# Side-chain choices in a minibinder against an Agromyces oxidoreductase

Target, a TIGR03667 family PPOX class F420-dependent oxidoreductase from Agromyces: MTDELRLSDRVRERLAREETIWLTTVNRHGTPVPTPVWFVWSDGELMLLSKPDTPKLANLARNPRTALHFNTDAEGDDVAVFTGSARIGEIGDAPEWTAYAVKYAAAIVRIGYTAERYIAEYSVPVRVEVERVRAW

Starting binder, 86 residues: SLSRSERIKQAFVDEFASLSEQELSAVLKRWMETGALDKEAVLNAKSDEEAFDLVMQVLKNVFGIEVEDLPEETVEKIRNFVANRN

Predicted complex (target, then binder):
Amino acid sequence: MTDELRLSDRVRERLAREETIWLTTVNRHGTPVPTPVWFVWSDGELMLLSKPDTPKLANLARNPRTALHFNTDAEGDDVAVFTGSARIGEIGDAPEWTAYAVKYAAAIVRIGYTAERYIAEYSVPVRVEVERVRAW
Amino acid sequence: SLSRSERIKQAFVDEFASLSEQELSAVLKRWMETGALDKEAVLNAKSDEEAFDLVMQVLKNVFGIEVEDLPEETVEKIRNFVANRN
């Protein structure tokens, strides 16, 4: 059996178009902590950008196991849940940061930033290698 | 050598230059959907040049990119998008 990730067209569309996904990390007390993040998807991985020294980075450094999920519709349908492992990198090794800023151009301006200023401050890439997807 | 700011701008230029016409069109359509690019202003523009200038204003304001920074092929893809905007 291959271990390649199988994605429906619906899930592919959501990864391309959805702006917010919930990232769940595990804190030092073993508590799962969900937080909404911006992200880009490429080749089986989600990449997000963080400010340095945030709780999600500390949690992932301690325990790289993570889950991500999109909101469902009002009936609890249109489910997409992703599990995998995170790695914390450096911006020079994360070329997707340009695609990230292009995707979020409107939101970056709305919060009072240029793309350059945003990337300079949200300078810590986190890559999640997705191992499983559950969707319906 | 280039400053950090110049390297970041160049990385954005390279990103836009790498996009196919279809991919660039999708980016510009998404910008209209999300409000980065004023959809009504683009669609109601009096000329292709006016619409083109609206797109370039976003590239300048968000990414620091002037039209002279882009390869001719990328500029042409933007012009094709605005020419077919209806």

The site was a largely helical, nonpolar surface formed by the target's W97, T98, A99, A101, V102, A105, A106, V109 and A115, with charged R17, E19 and E116 at its margins. The binder met it with helices 1, 2 and 4 and one loop. All structures and binding effects here came from computation, not from measurement.

Each step mutated the reference, meaning the best binder up to that point, and was compared with it. The starting binder was the first reference.

## 1. F16→I

F16, in binder helix 1, rested against the target's V102. With isoleucine there, predicted binding was weaker, and the mutation was dropped. The complex could not be modelled reliably, so any explanation is tentative, but a shorter, β-branched side chain may not fill the space of the ring.

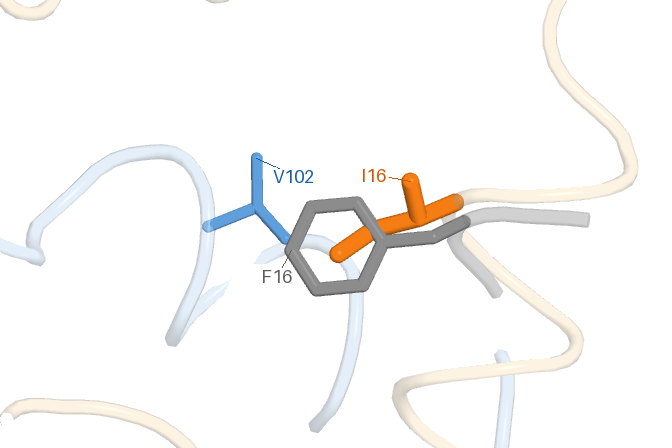
F16→I beside target V102, with the old side chain in gray, the new one in orange and target residues in blue. In every panel, a dashed line is a polar contact in that particular model; the description keeps to bonds found in a majority of the models.

## 2. I8→V/V27→L

I8 in binder helix 1 lay against the target's W97 and E116, and V27 in helix 2 touched its V102. The pair was predicted to weaken binding and was set aside. Both new residues kept those partners, but the binder's W31 lost contact with V102. Leucine may have displaced it, although the smaller residue at position 8 could also have mattered.

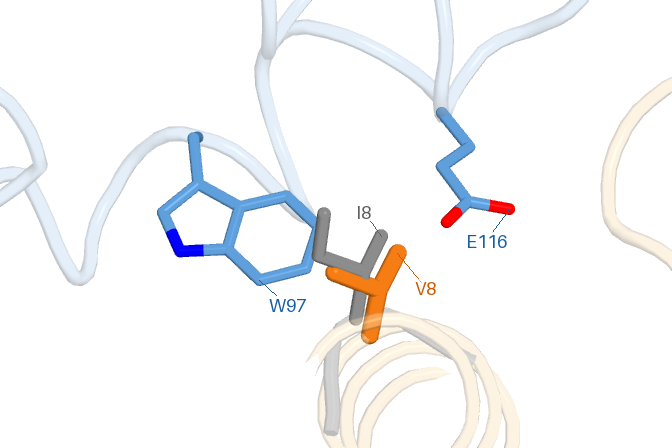
I8→V with target W97 and E116.

## 3. F12→I/F63→L

The binder's F12 (helix 1) covered target W97, T98, A101 and A115, while F63 (helix 4) covered A101, V102, A105 and A115. Replacing both was predicted to be very damaging, and the reference stood. No dependable binding arrangement emerged. Alanines leave room for broad rings, which the smaller aliphatic side chains probably could not fill.

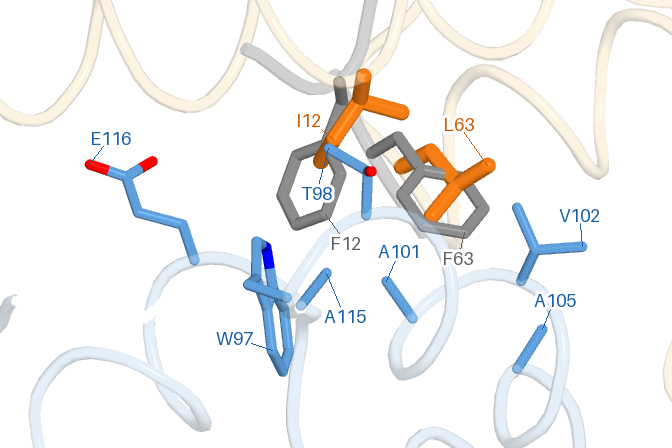
F12→I/F63→L with target W97, T98, A101, V102, A105, A115 and E116.

## 4. R30→K/A36→M

R30 in binder helix 2 formed a salt bridge with target E19 and a hydrogen bond to the backbone of target R17, despite that residue's like charge. The binder's loop residue A36 sat against target A105 and A106. Predicted binding was much weaker, so neither mutation was kept. The variant's placement was uncertain. Methionine may have been too bulky, or lysine unable to reproduce arginine's bonding geometry.

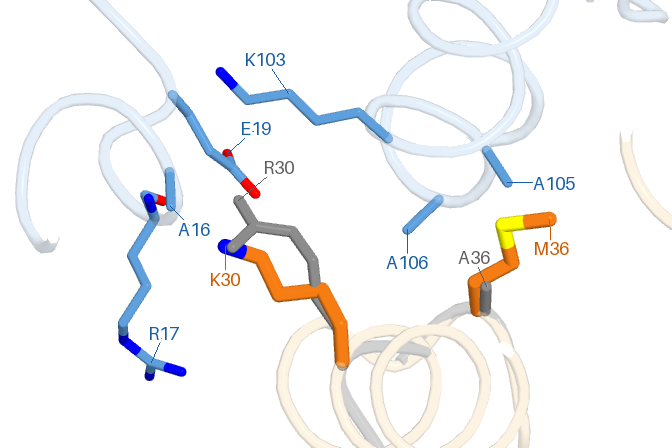
R30→K/A36→M laid onto the earlier design's pose, near target R17, E19, K103, A105 and A106.

## 5. E33→Q/F63→M

E33 in binder helix 2 made a salt bridge with target R17, and F63 occupied the patch around target A101. This combination was predicted to be harmful and went no further. It gave no trustworthy model of the complex, and the loss of either the charge or the rigid ring could have been responsible.

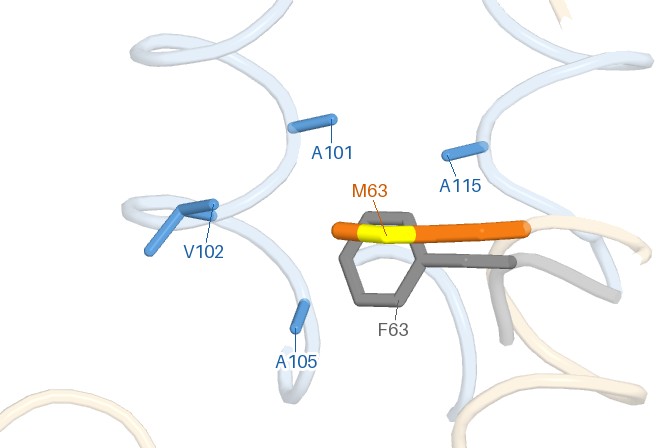
F63→M with target A101, V102, A105 and A115.

## 6. E15→Y/R30→Y

E15 in binder helix 1 hydrogen-bonded to target T98 and also touched A99, while R30 engaged target R17 and E19. Together the tyrosines were predicted to strengthen binding, and this variant became the reference. Y15 lay across the target's T98, A99 and V102, and Y30 leaned on its R17 and K103. Extra nonpolar coverage plausibly outweighed the lost polar bonds, though this step could not apportion the gain.

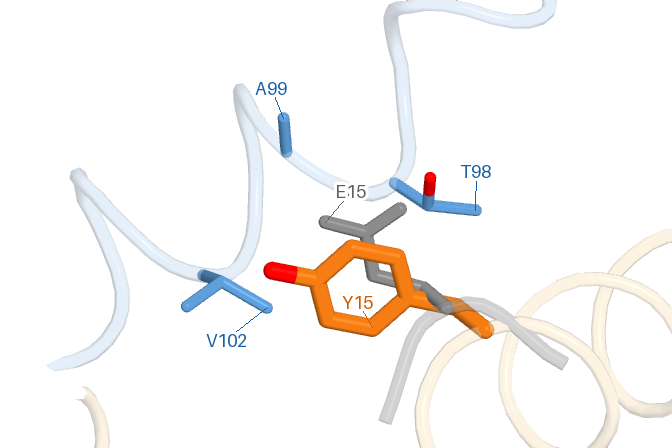
E15→Y with target T98, A99 and V102.

## 7. I8→E/F12→Y

In the new reference, I8 still met target W97 and E116, and F12 met T98, A101 and A115. These mutations were predicted to weaken binding greatly and were discarded. The model did not settle on a credible complex. A carboxylate beside target E116 would invite repulsion, and a hydroxyl at position 12 might be buried without a partner.

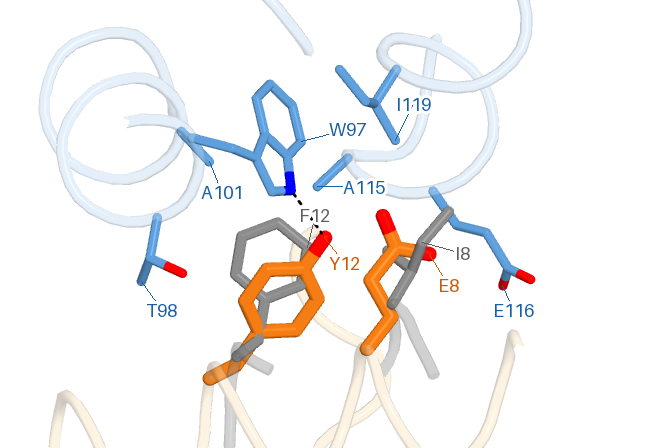
I8→E/F12→Y with target W97, T98, A101, A115, E116 and I119.

## 8. I8→Y/F12→Y

Here tyrosine replaced both helix 1 residues, I8 beside target W97 and E116 and F12 over target A101. Predicted binding was weaker, leaving the reference unchanged. Y8 reached target I119 but not W97 or E116, and Y12 kept T98 and A115 but lost A101. The binder's Y30 gained a hydrogen bond to the backbone of target K103. The rearrangement suggested that helix 1 had shifted, perhaps to accommodate the hydroxyl at position 12.

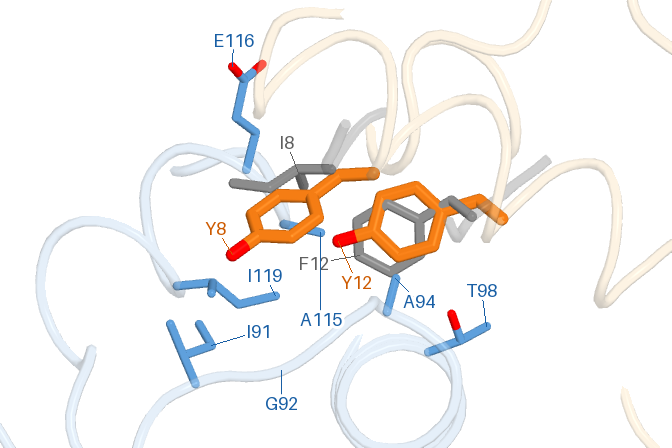
I8→Y/F12→Y with target residues including T98, A115, E116 and I119.

## 9. V27→H/V62→A

The binder's V27 touched target V102. Its V62, in helix 4, touched target A105 and made a backbone-to-backbone hydrogen bond with A115. The pair was predicted to be highly damaging and was rejected. H27 contacted target A106 instead, and A62 kept only the backbone bond. The binder's W31 and A36 also lost target V102 and A105, respectively, which pointed to a general loosening of the nonpolar interface.

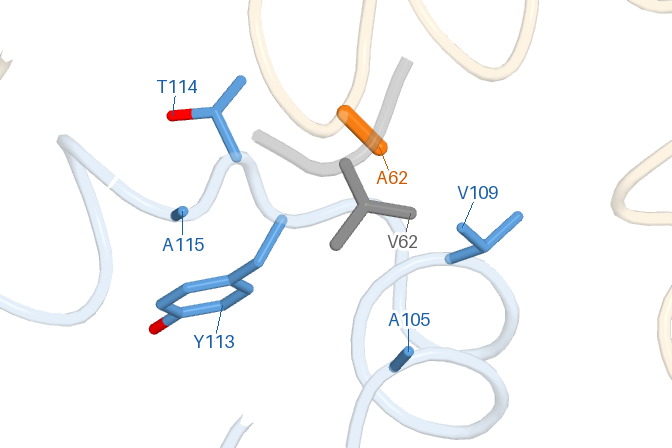
V62→A with target A105, V109, Y113, T114 and A115.

## 10. Y30→F

The binder's Y30 leaned on target R17 and K103. Removing its hydroxyl was predicted to be harmless but brought no clear gain, so the reference kept tyrosine. F30 made the same contacts, suggesting that the ring provided them and the hydroxyl added little.

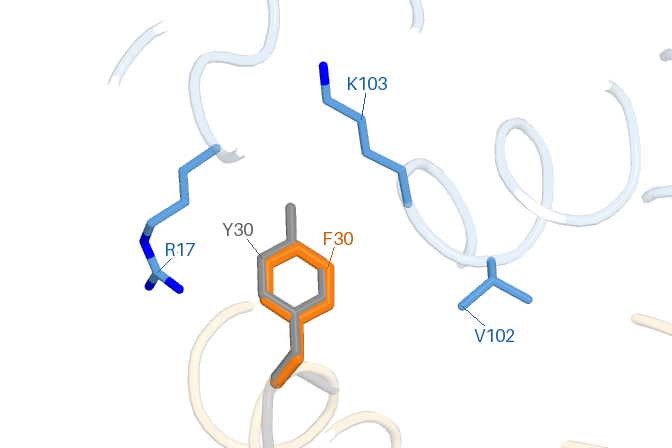
Y30→F with target R17, V102 and K103.

## 11. I8→N/Y15→T

On binder helix 1, I8 contacted target W97 and E116, and Y15 spanned T98, A99 and V102. With both replaced, predicted binding was far weaker, and the variant was abandoned. N8 only grazed target E116. T15 hydrogen-bonded to target T98 but no longer reached A99 or V102. That bond apparently could not repay the nonpolar contact lost at the two positions.

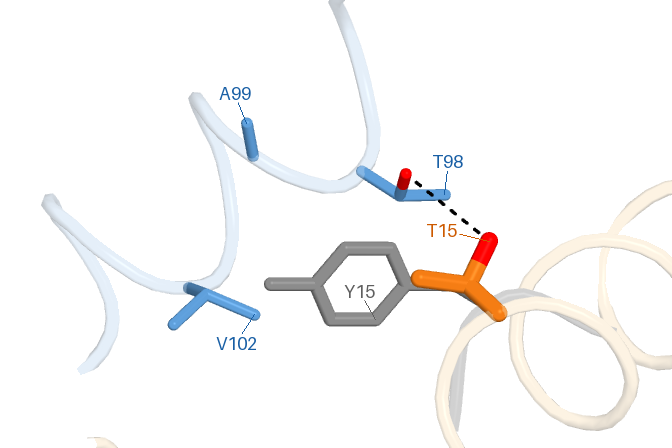
Y15→T with target T98, A99 and V102.

## 12. I8→A/F63→L

I8 lay against target W97 and E116, and F63 against A101, V102 and A115. Shrinking both was predicted to be very harmful, so the reference remained. A8 had no consistent partner on the target, and L63 merely brushed A101 and A115. Both probably left gaps, which a new hydrogen bond from the binder's Y30 to the backbone of target K103 did not offset.

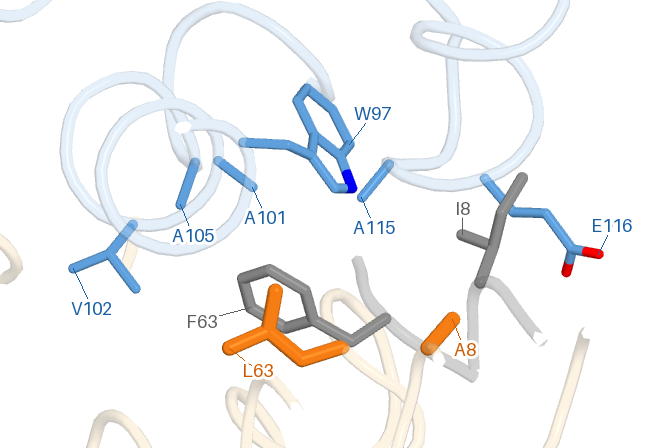
I8→A/F63→L with target W97, A101, V102, A105, A115 and E116.

## 13. F16→Y/E33→W

The binder's F16 touched target V102, and E33 paired with target R17. Predicted binding became much weaker, and neither mutation was retained. Y16 still touched V102, whereas W33 found no lasting contact with the target. The missing salt bridge was the visible change, although a cost from the added hydroxyl could not be excluded.

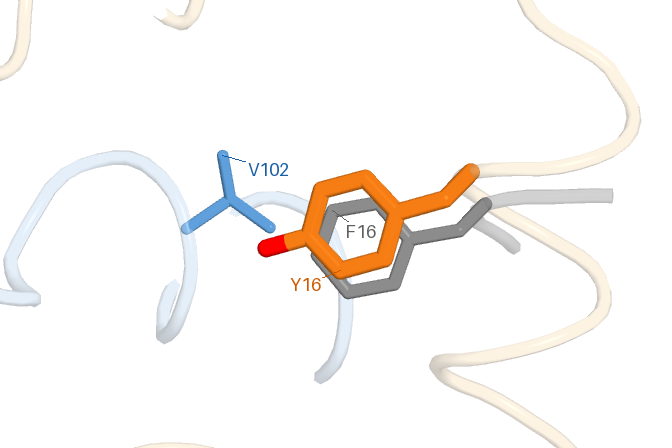
F16→Y beside target V102.

## 14. R4→E/I8→Y

R4, early in binder helix 1, only skimmed target I119, A120 and S123, while I8 met W97 and E116. The pair was predicted to be advantageous and became the reference. Y8 kept both of isoleucine's partners and added target I119, and E4 lightly touched target E116. Unlike in step 8, F12 was intact, which may have let the tyrosine seat properly. Its wider coverage was a plausible source of the gain, but neither mutation was tested alone.

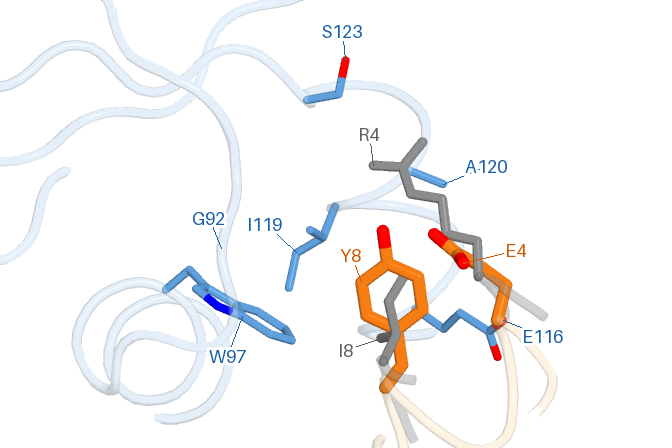
R4→E/I8→Y with target G92, W97, E116, I119, A120 and S123.

## 15. Y8→R/V62→W

The binder's Y8 covered target W97, E116 and I119, and V62 sat by target A105, bonded through its backbone to A115. These mutations were predicted to weaken binding sharply and were not adopted. No reliable placement was found. Tryptophan may have been too large so near the target's backbone, and arginine may have covered W97 poorly despite a charge complementary to E116.

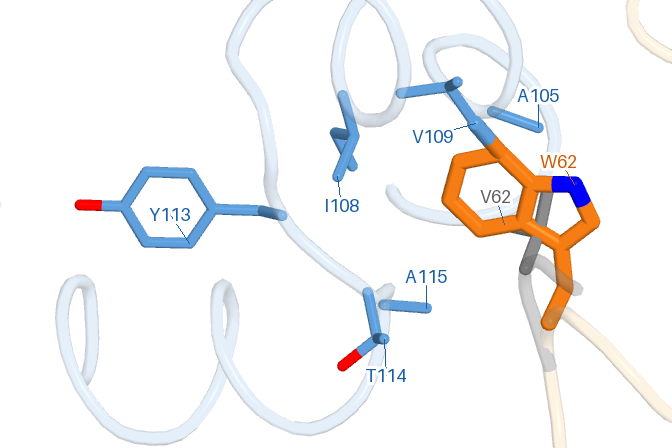
V62→W with target A105, I108, V109, Y113, T114 and A115.

## 16. Y30→R

Y30 rested on target R17 and K103, and this mutation restored the starting residue. Predicted binding was stronger, and the variant took over as the reference. R30 regained its salt bridge with target E19 and its hydrogen bond to the R17 backbone, and the binder's V62 picked up target V109. Those polar bonds seemed to be worth more than a ring's contacts, implying that Y15 had probably driven the gain in step 6.

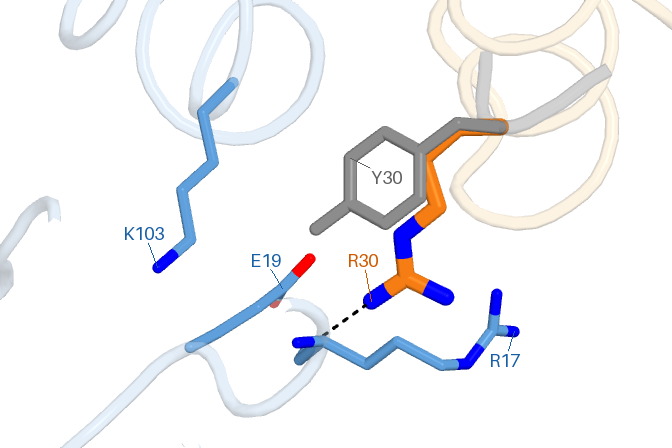
Y30→R with target R17, E19 and K103.

## 17. V62→L

V62 touched target V109 and hydrogen-bonded to the backbone of target A115. Leucine was predicted to be tolerated, with binding about unchanged, so valine stayed. L62 kept both interactions and added the target's A105, I108, T114 and the body of A115, but the binder's F63 lost target A101. The gain at one position may have been cancelled at its neighbor.

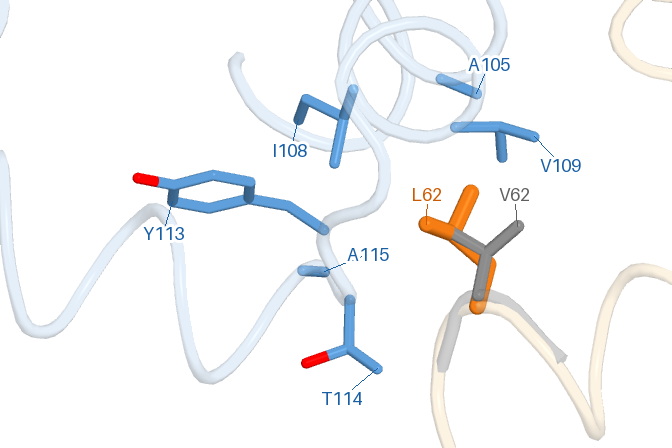
V62→L with target A105, I108, V109, Y113, T114 and A115.

## 18. Y15→F/V27→L

The binder's Y15 spanned target T98, A99 and V102, and V27 also touched V102. These two modest changes were predicted to be strongly damaging, and the reference held. Both new residues kept the same partners, so the contacts did not explain the result. V27→L had also appeared in step 2, which made it a suspect, but it was never isolated.

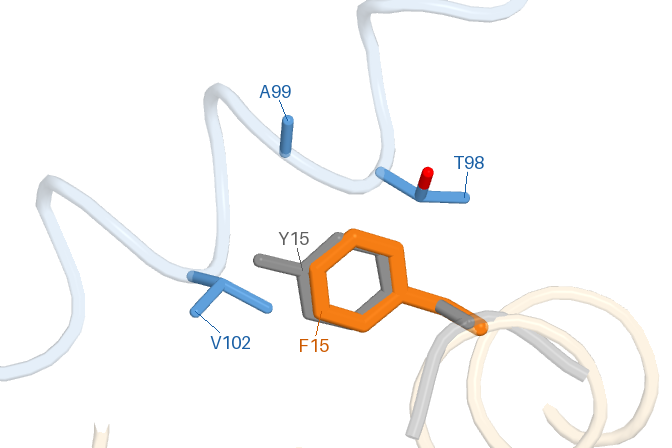
Y15→F with target T98, A99 and V102.

## The resulting design and what the target favors

The best design was the reference from step 16, carrying R4→E/I8→Y/E15→Y. Its predicted binding was much stronger than that of the starting binder, and its interface was modelled with confidence.

Final sequence: SLSESERYKQAFVDYFASLSEQELSAVLKRWMETGALDKEAVLNAKSDEEAFDLVMQVLKNVFGIEVEDLPEETVEKIRNFVANRN

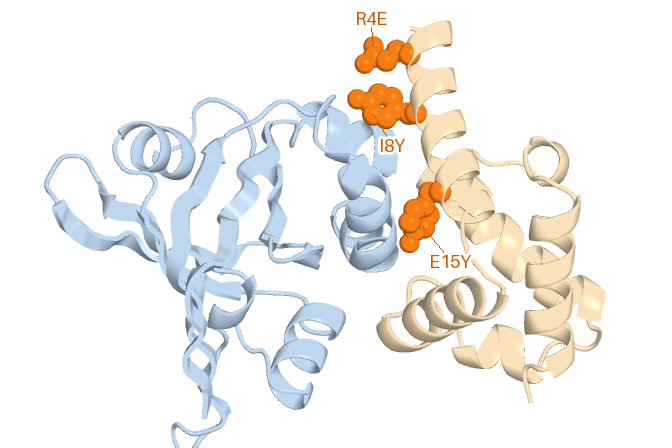
The final complex, with the target in pale blue, the binder in pale orange and side chains that differ from the start as orange spheres.

The predictions favored aromatic coverage of the target's nonpolar surface. Binder Y8 covered target W97 and I119, and Y15 covered T98, A99 and V102. The binder's F12 and F63 filled the space over target A101 and A115, while F16 and W31 met V102. Compact residues completed the fit, with V27 against target V102 and A36 against A105 and A106, and position 62 accepted valine or leucine beside its backbone bond to target A115.

At the charged margin, the predictions favored arginine at binder position 30, facing target E19 and the R17 backbone, and glutamate at 33, facing the R17 side chain. The binder's S5 kept a hydrogen bond to target E116, and the role of E4 remained unclear.

Most warnings came from paired mutations and were therefore provisional. The predictions argued against small or charged residues at binder position 8, threonine at 15, replacing F12, F16 or F63, enlarging V27 or A36, alanine or tryptophan at 62, and removing the charge at 33.